A leucine just inside the N-terminus of the target, a bacterial BrnT family toxin, lay against the light chain of an antibody Fv in the starting model. From there the site ran along a strand rich in aromatic residues and across an acidic helix. All structures here were computed, and every statement about binding is a prediction drawn from those models, not a measurement.

Target sequence: MPLYFFHWTEDIIEHLTLNGVSPDDFETVVMDEASEVTTSRSTGRPVRIGFTDDGRLLLCVFDWIDDQETEIEPRTAYEIHA

Starting Fv: VH: QVQLQESGPGLVKPSETLSLTCTVSGFSIYSDVFHWVRQAPGKGLEWLGVIYSIGRAYYNTPFTSRLTISVDTSKNQFSLKLSSVTAADTAVYYCARIASLSDIHWGQGTLVTVSS VL: EIVLTQSPDFQSVTPKEKVTITCRASQSVNNYLHWYQQKPDQSPKLLIKHASTLLSGIPSRFSGSGSGTDFTLTINSLEAEDAATYYCQQVNRVPLTFGQGTKLEIK

Predicted complex (target, then binder):
Amino acid sequence: MPLYFFHWTEDIIEHLTLNGVSPDDFETVVMDEASEVTTSRSTGRPVRIGFTDDGRLLLCVFDWIDDQETEIEPRTAYEIHA
Amino acid sequence: QVQLQESGPGLVKPSETLSLTCTVSGFSIYSDVFHWVRQAPGKGLEWLGVIYSIGRAYYNTPFTSRLTISVDTSKNQFSLKLSSVTAADTAVYYCARIASLSDIHWGQGTLVTVSS
Amino acid sequence: EIVLTQSPDFQSVTPKEKVTITCRASQSVNNYLHWYQQKPDQSPKLLIKHASTLLSGIPSRFSGSGSGTDFTLTINSLEAEDAATYYCQQVNRVPLTFGQGTKLEIK
Repeated sequence: MPLYFFHWTEDIIEHLTLNGVSPDDFETVVMDEASEVTTSRSTGRPVRIGFTDDGRLLLCVFDWIDDQETEIEPRTAYEIHA
Repeated sequence: QVQLQESGPGLVKPSETLSLTCTVSGFSIYSDVFHWVRQAPGKGLEWLGVIYSIGRAYYNTPFTSRLTISVDTSKNQFSLKLSSVTAADTAVYYCARIASLSDIHWGQGTLVTVSS
Repeated sequence: EIVLTQSPDFQSVTPKEKVTITCRASQSVNNYLHWYQQKPDQSPKLLIKHASTLLSGIPSRFSGSGSGTDFTLTINSLEAEDAATYYCQQVNRVPLTFGQGTKLEIK
């Protein structure tokens, strides 16, 4: 597993909070190896889809800051339903 | 400014549990990772494990059955418990903040001796 | 697990000489390798981050180079206070690992 590090900004935290997603929720999903790995069709950004500890299914969107894919800049996240 | 300080008993009996706490000033609940590292007398540095502020921990392979790392964000602390200790676990124990890029901080270290 | 192998394990050196310490990784760590200096009874002190970036306050006689699997720490003109043990550390993947250390002593 990479040594992940998350670069949070106040603006991004506020954005996710409006969607009901905490930084803890986001990190839990992204770091979970069971989460689905895909890409955003509109932006090409990396996407992880997985469950929070309280059972919500989240779609988490971010950028890789580094070529080794260890440094993460969160962009947006929201709950999805099957 | 991040500062780290280890605390705990300096003497532990064989087969018992070694327990240490690291108190952090300037603890970041969103972007930080915290580590335990040890160094046996006259030996090299050994990475034990890491904990993220969200409470998720990852351990070095030899320690997966004996080591628990935990975080208490309300106290700005993270902790180490190492069970079933032997003389081989005698070491200086360091807590450290190893974030990506430039934010690396080490505690001063605490010697833990395992002896009857 | 990524194994880091340092060379030499030990070197006795004369002041003002150039010293070279190597660190070889068992698989690529790109540039996610740090160098530490440790003096007796002290915490490790970070000298160089990301293979080649010298930290503020570290003397310019220290430099680092390399990427991937082969890394070098250089002390261009050794000072007496540079007698210490030096460690490389990879921070690319969990578990994090250290090299076994290189002890430098003054002749």

Residues are numbered sequentially along each chain, and those of the antibody are marked VH or VL. Each design was built on, and compared with, the best one so far, called the template.

The first design made the swap VH S31K in CDR-H1, where the serine lightly touched target F6 and W8. It was predicted to impair binding, and the starting Fv remained the template. The lysine variant could not be placed reliably, so its contacts offered no explanation.

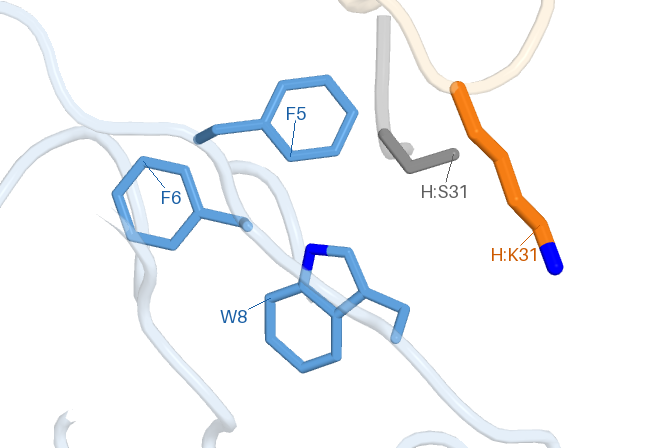
VH S31K beside target F5, F6 and W8, with the old side chain in gray, the new one in orange and target residues in blue. The close-ups each come from a single predicted structure, whose polar contacts are dashed; some don't hold up in repeat predictions, and the text doesn't count them.

VH I54T changed a CDR-H2 isoleucine that rested against D24 and E27 on the target's acidic helix. The swap was predicted to improve binding and was carried forward. Threonine kept those contacts, added target P23 and formed a hydrogen bond to E27. Its hydroxyl probably suited the carboxylates better than a purely hydrocarbon side chain did.

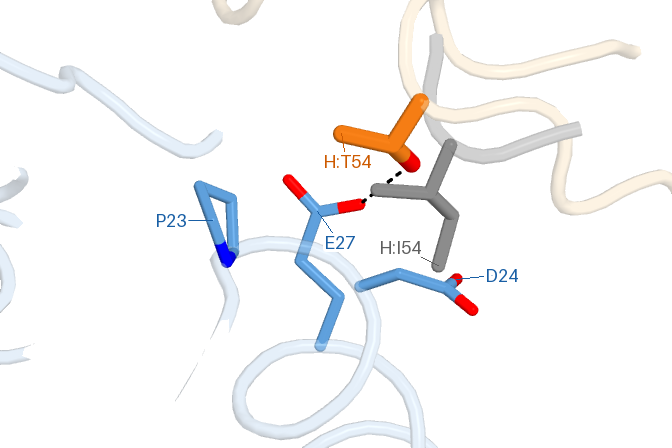
VH I54T with target P23, D24 and E27, the old binder overlaid on the new pose.

In CDR-H1, VH V33F replaced a valine that lay against target F5. Predicted binding was severely impaired, and the valine stayed. No dependable pose emerged, though a phenyl ring may simply have been too large for the space.

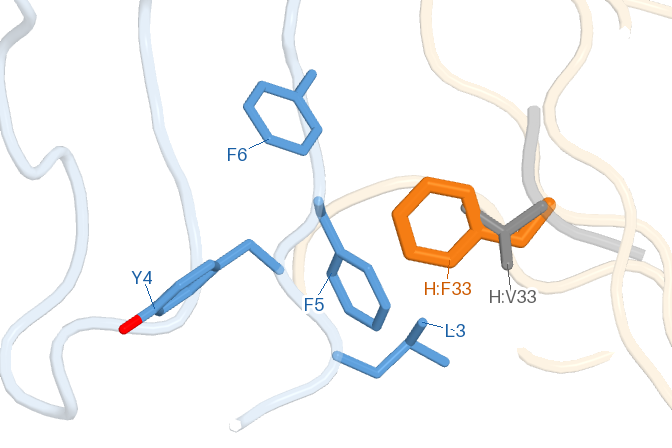
VH V33F near target L3, Y4, F5 and F6.

VH Y58D put aspartate in place of a CDR-H2 tyrosine that leaned on target M31. This was predicted to impair binding greatly and was dropped. The model settled on no trustworthy arrangement, so it is only a guess that a short, charged group made a poor neighbor for methionine.

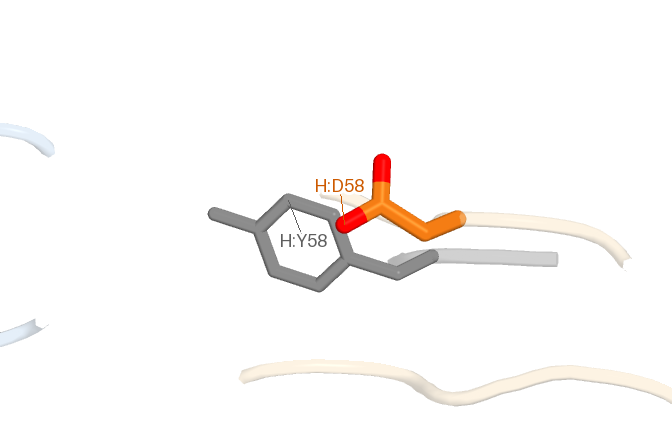
VH Y58D, the old binder overlaid on the new pose, with no target residue near enough to draw.

In CDR-L3, VL V94F exchanged a valine that, in the current template, only grazed target M1 and L3. A large improvement in binding was predicted, and this design became the template. The phenylalanine packed against target L3 and M31, suggesting that it filled a hydrophobic space valine could not span. Elsewhere, VL H50 gained a hydrogen bond to target T70, while VL Y32 came away from T70 and VH V50 from target L3.

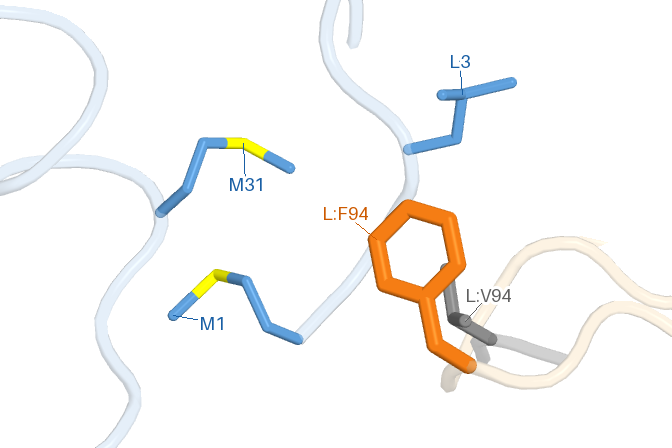
VL V94F among target M1, L3 and M31.

The next design combined VH V33T/A99R. The valine had rested on target F5, and the CDR-H3 alanine had brushed target F5, H7 and E71. Together the swaps were predicted to improve binding, and both entered the template. Threonine, close to valine in shape, stayed on F5, while arginine only skimmed F5 and H7. VH H35 and VL L96 closed onto target L3, as VH Y52 left it and VH Y58 loosened from target M31. Neither swap was tested alone, and the contacts did not reveal which one mattered.

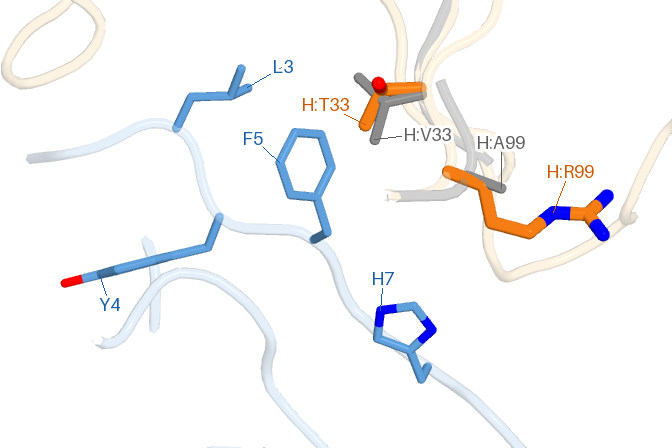
VH V33T/A99R with target L3, Y4, F5 and H7.

VH Y30R altered a CDR-H1 tyrosine nestled against target W8, I13 and P23. The prediction was impaired binding, so the template stood. Arginine still reached W8 and I13 but missed P23, and the hydrogen bonds from VH S31 to target F6 and from VL H50 to target T70 disappeared. Despite some new contacts elsewhere, a flat ring seemed to cover this nonpolar patch better than a flexible, charged chain.

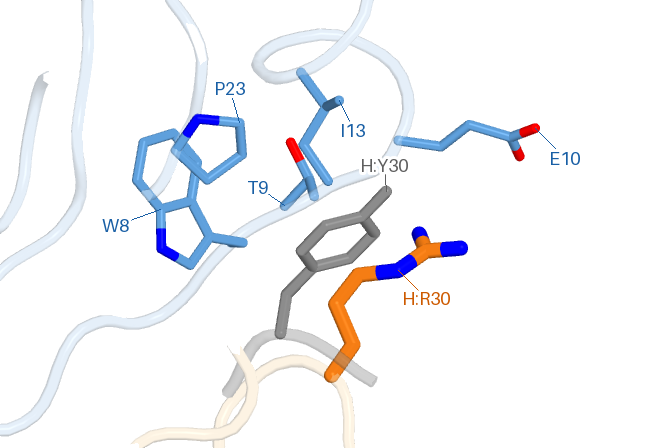
VH Y30R facing target W8, T9, E10, I13 and P23.

VH S31V replaced a serine that by now hydrogen-bonded to the backbone of target F6 and W8. It was predicted to impair binding and was not kept. Valine lay against target H7 instead, and VH Y30 lost touch with target P23. Since lysine had also fared poorly, the position appeared to favor a small hydroxyl-bearing residue able to approach the target's main chain.

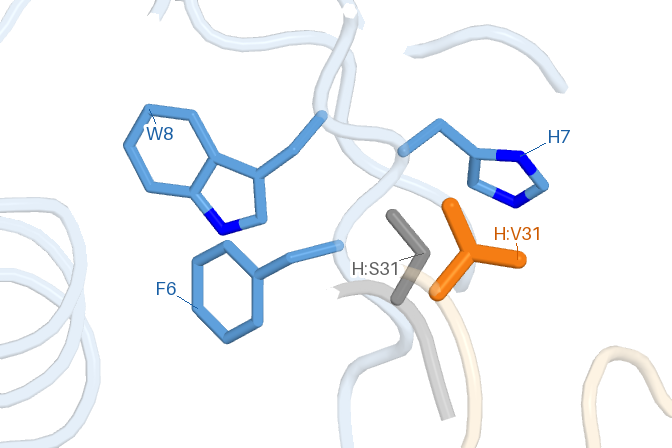
VH S31V alongside target F6, H7 and W8.

In CDR-H2, VH R56Y swapped an arginine that formed salt bridges with target D24 and D53 and both touched and hydrogen-bonded to target T28. Binding was predicted to be heavily impaired, and arginine was retained. Tyrosine lay on target T28 and M31, the pose shifted, and hydrogen bonds to target W8, E69 and T70 were lost. The new packing probably could not replace the pairing of opposite charges.

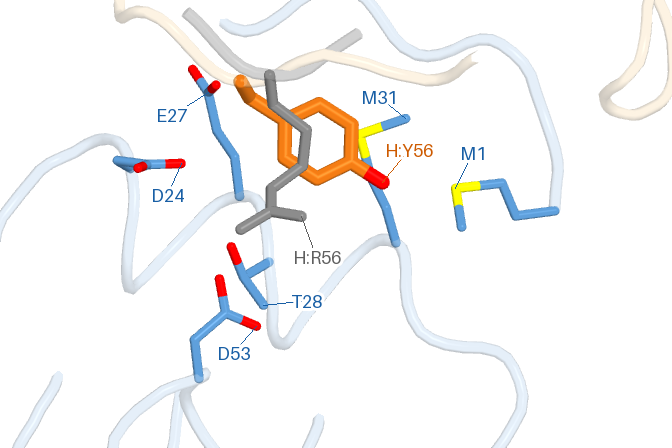
VH R56Y with target M1, D24, E27, T28, M31 and D53.

Both chains changed in VH Y58L/VL Y32Q. VH Y58 now made only glancing contact with target M31, whereas VL Y32, in CDR-L1, sat on target P2 and hydrogen-bonded to the backbone of target Q68 and E69. The pair was predicted to impair binding, and neither swap was kept. Leucine found no steady partner, glutamine merely brushed target Q68 and T70, and VL F94 traded target M31 for M1. Losing the VL tyrosine's contacts was a plausible cause, but the effects of the two swaps could not be separated.

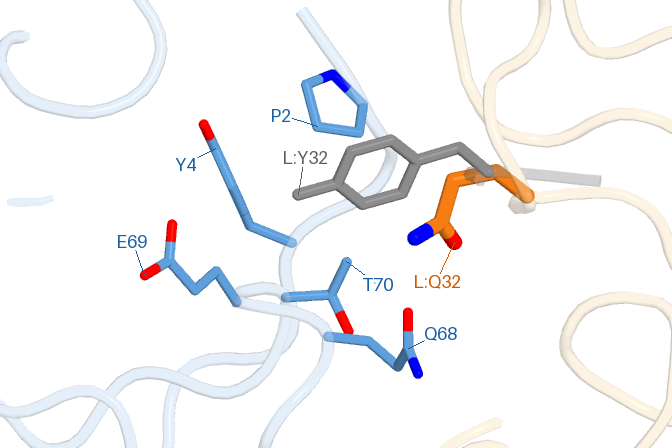
VL Y32Q near target P2, Y4, Q68, E69 and T70.

VH S100H changed a CDR-H3 serine at the fringe of target F5, H7 and E71. The models predicted sharply impaired binding, leaving the template as it was. Histidine pressed against E71, and VH Y52 and Y58 met target M31, but VH Y30 lost target P23 and VH S31 lost its bond to target F6. The added bulk may have nudged CDR-H1 out of its seat.

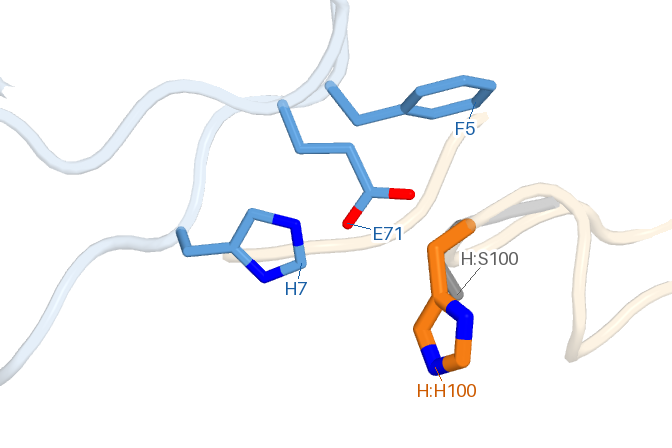
VH S100H beside target F5, H7 and E71.

VH F34W involved a CDR-H1 phenylalanine with no consistent contact with the target. This swap was predicted to impair binding greatly and was discarded. Tryptophan made no steady contact either, yet VL lost hydrogen bonds to target E69 and T70, along with the packing of VL V91 on target L3. The effect was presumably indirect, perhaps because the larger ring disturbed the core supporting the loops.

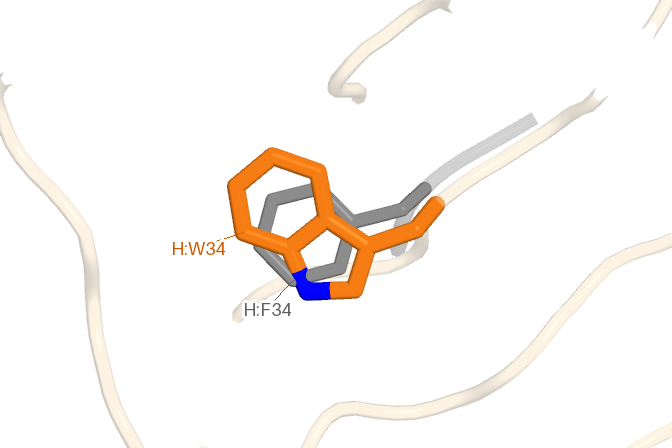
VH F34W, with no target residue close enough to be shown.

VH R56S placed serine where arginine engaged target D24, T28 and D53. A severe impairment of binding was predicted, and the template was unchanged. Serine held no lasting contact, the pose moved, and VH Y30, S31 and T54 each gave up an interaction. With both a large and a small neutral replacement faring so poorly, arginine's charge and reach seemed to anchor this side of the interface.

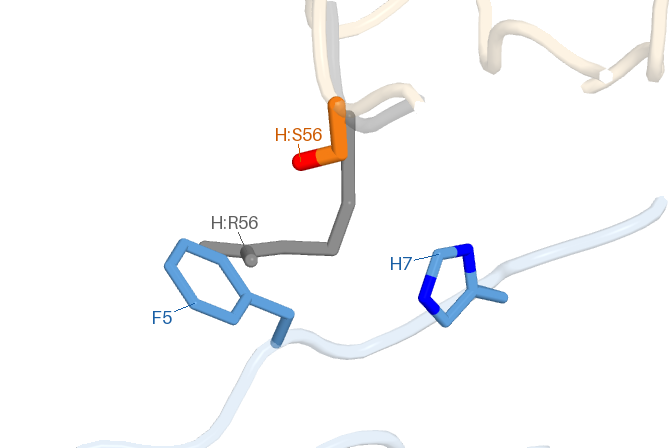
VH R56S with target F5 and H7, the old binder overlaid on the new pose.

In CDR-H3, VH L101F exchanged a leucine that rested on target F5. Predicted binding was essentially unchanged, and the template kept its leucine. Phenylalanine touched both target F5 and L3, and packing was added on target T70 and E71, but VL H50 lost its hydrogen bond to T70. The gains and the loss may have offset each other.

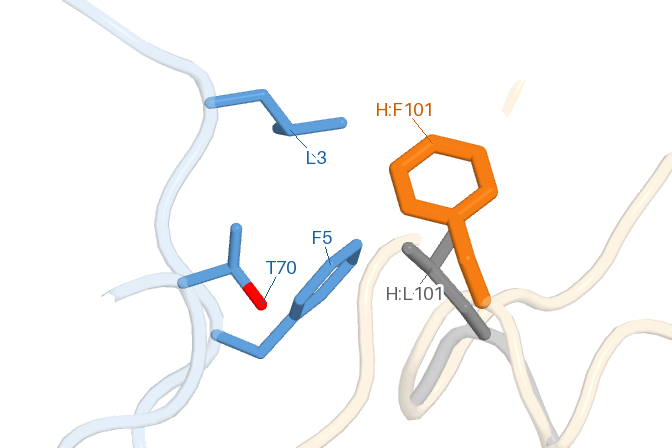
VH L101F near target L3, F5 and T70.

VH T54N replaced the threonine that fitted against target P23, D24 and E27 and hydrogen-bonded to E27. It was predicted to impair binding, so threonine stayed. Asparagine preserved the hydrogen bond and the D24 contact but no longer packed against P23 or E27. Isoleucine had offered packing without the bond, so threonine's advantage probably lay in supplying both.

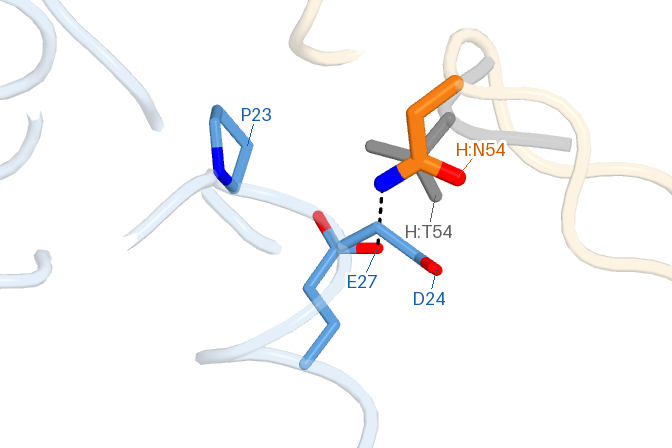
VH T54N against target P23, D24 and E27.

Another design paired VH Y52W/VL N92V. The CDR-H2 tyrosine had hydrogen-bonded to the backbone of target Y4 and rested on target F6, while the CDR-L3 asparagine had scarcely met target M1 and P2. The combination was predicted to impair binding strongly and was set aside. Tryptophan kept the Y4 bond but left F6 for target L3 and M31, and valine formed a main-chain hydrogen bond with M1. VL gained a bond to target Q68 but lost those to E69 and T70. Crowding near target L3 was one possible reason, although neither swap could be singled out.

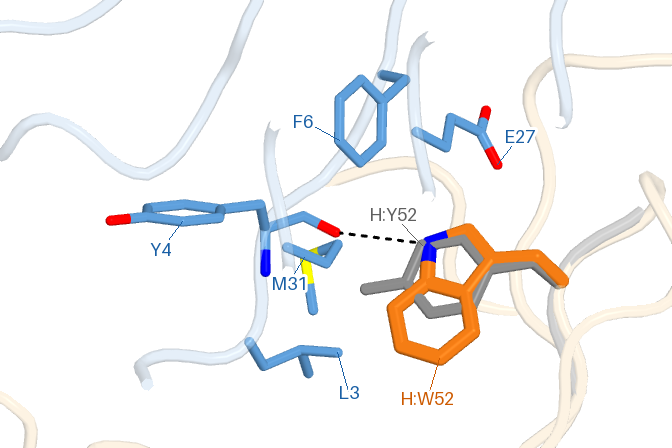
VH Y52W among target L3, Y4, F6, E27 and M31.

The best design overall carried VH V33T/I54T/A99R and VL V94F. Together these swaps were predicted to improve binding greatly over the starting Fv, and the interface was modeled with confidence.

Its sequence: VH: QVQLQESGPGLVKPSETLSLTCTVSGFSIYSDTFHWVRQAPGKGLEWLGVIYSTGRAYYNTPFTSRLTISVDTSKNQFSLKLSSVTAADTAVYYCARIRSLSDIHWGQGTLVTVSS VL: EIVLTQSPDFQSVTPKEKVTITCRASQSVNNYLHWYQQKPDQSPKLLIKHASTLLSGIPSRFSGSGSGTDFTLTINSLEAEDAATYYCQQVNRFPLTFGQGTKLEIK

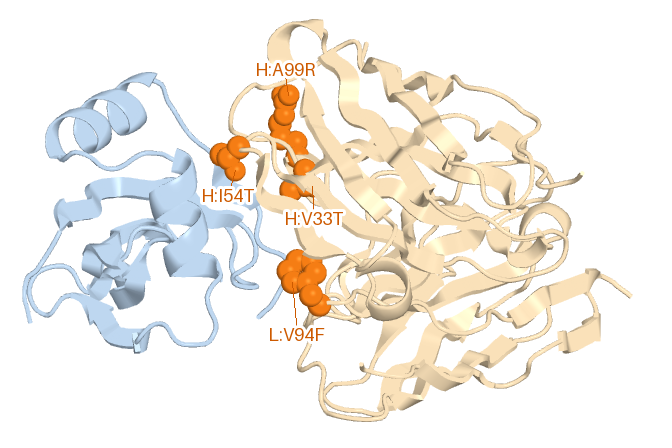
The whole final complex, with the target in pale blue, the Fv in pale orange and the side chains that differ from the start as orange spheres.

Against this target, the predictions favored close packing around target L3 and F5. Phenylalanine at VL 94 spanned target L3 and M31, with VL V91, VL L96 and VH H35 also surrounding L3. Target F5 was covered by VH I98, a compact branched residue at VH 33, and either leucine or phenylalanine at VH 101. Tyrosine at VH 30 suited the patch formed by target W8, I13 and P23.

At the acidic surface they favored polar partners: threonine at VH 54 for target E27, and especially arginine at VH 56 for target D24 and D53. The best model also paired VL R93 with target E33 and VL H50 with target T70, and held the target's backbone through hydrogen bonds from VH S31, VH Y52, VL Y32 and the main chain of VL V91.

The predictions argued against removing the charge at VH 56, enlarging VH 31, 33, 34 or 100, and putting arginine at VH 30 or aspartate at VH 58. Replacing VH Y52 or VL Y32 was also disfavored, though each was tested only in a pair. Extra bulk was favored where it bridged target L3 and M31 from VL 94, whereas elsewhere new packing often came at the cost of salt bridges or hydrogen bonds to the target's backbone.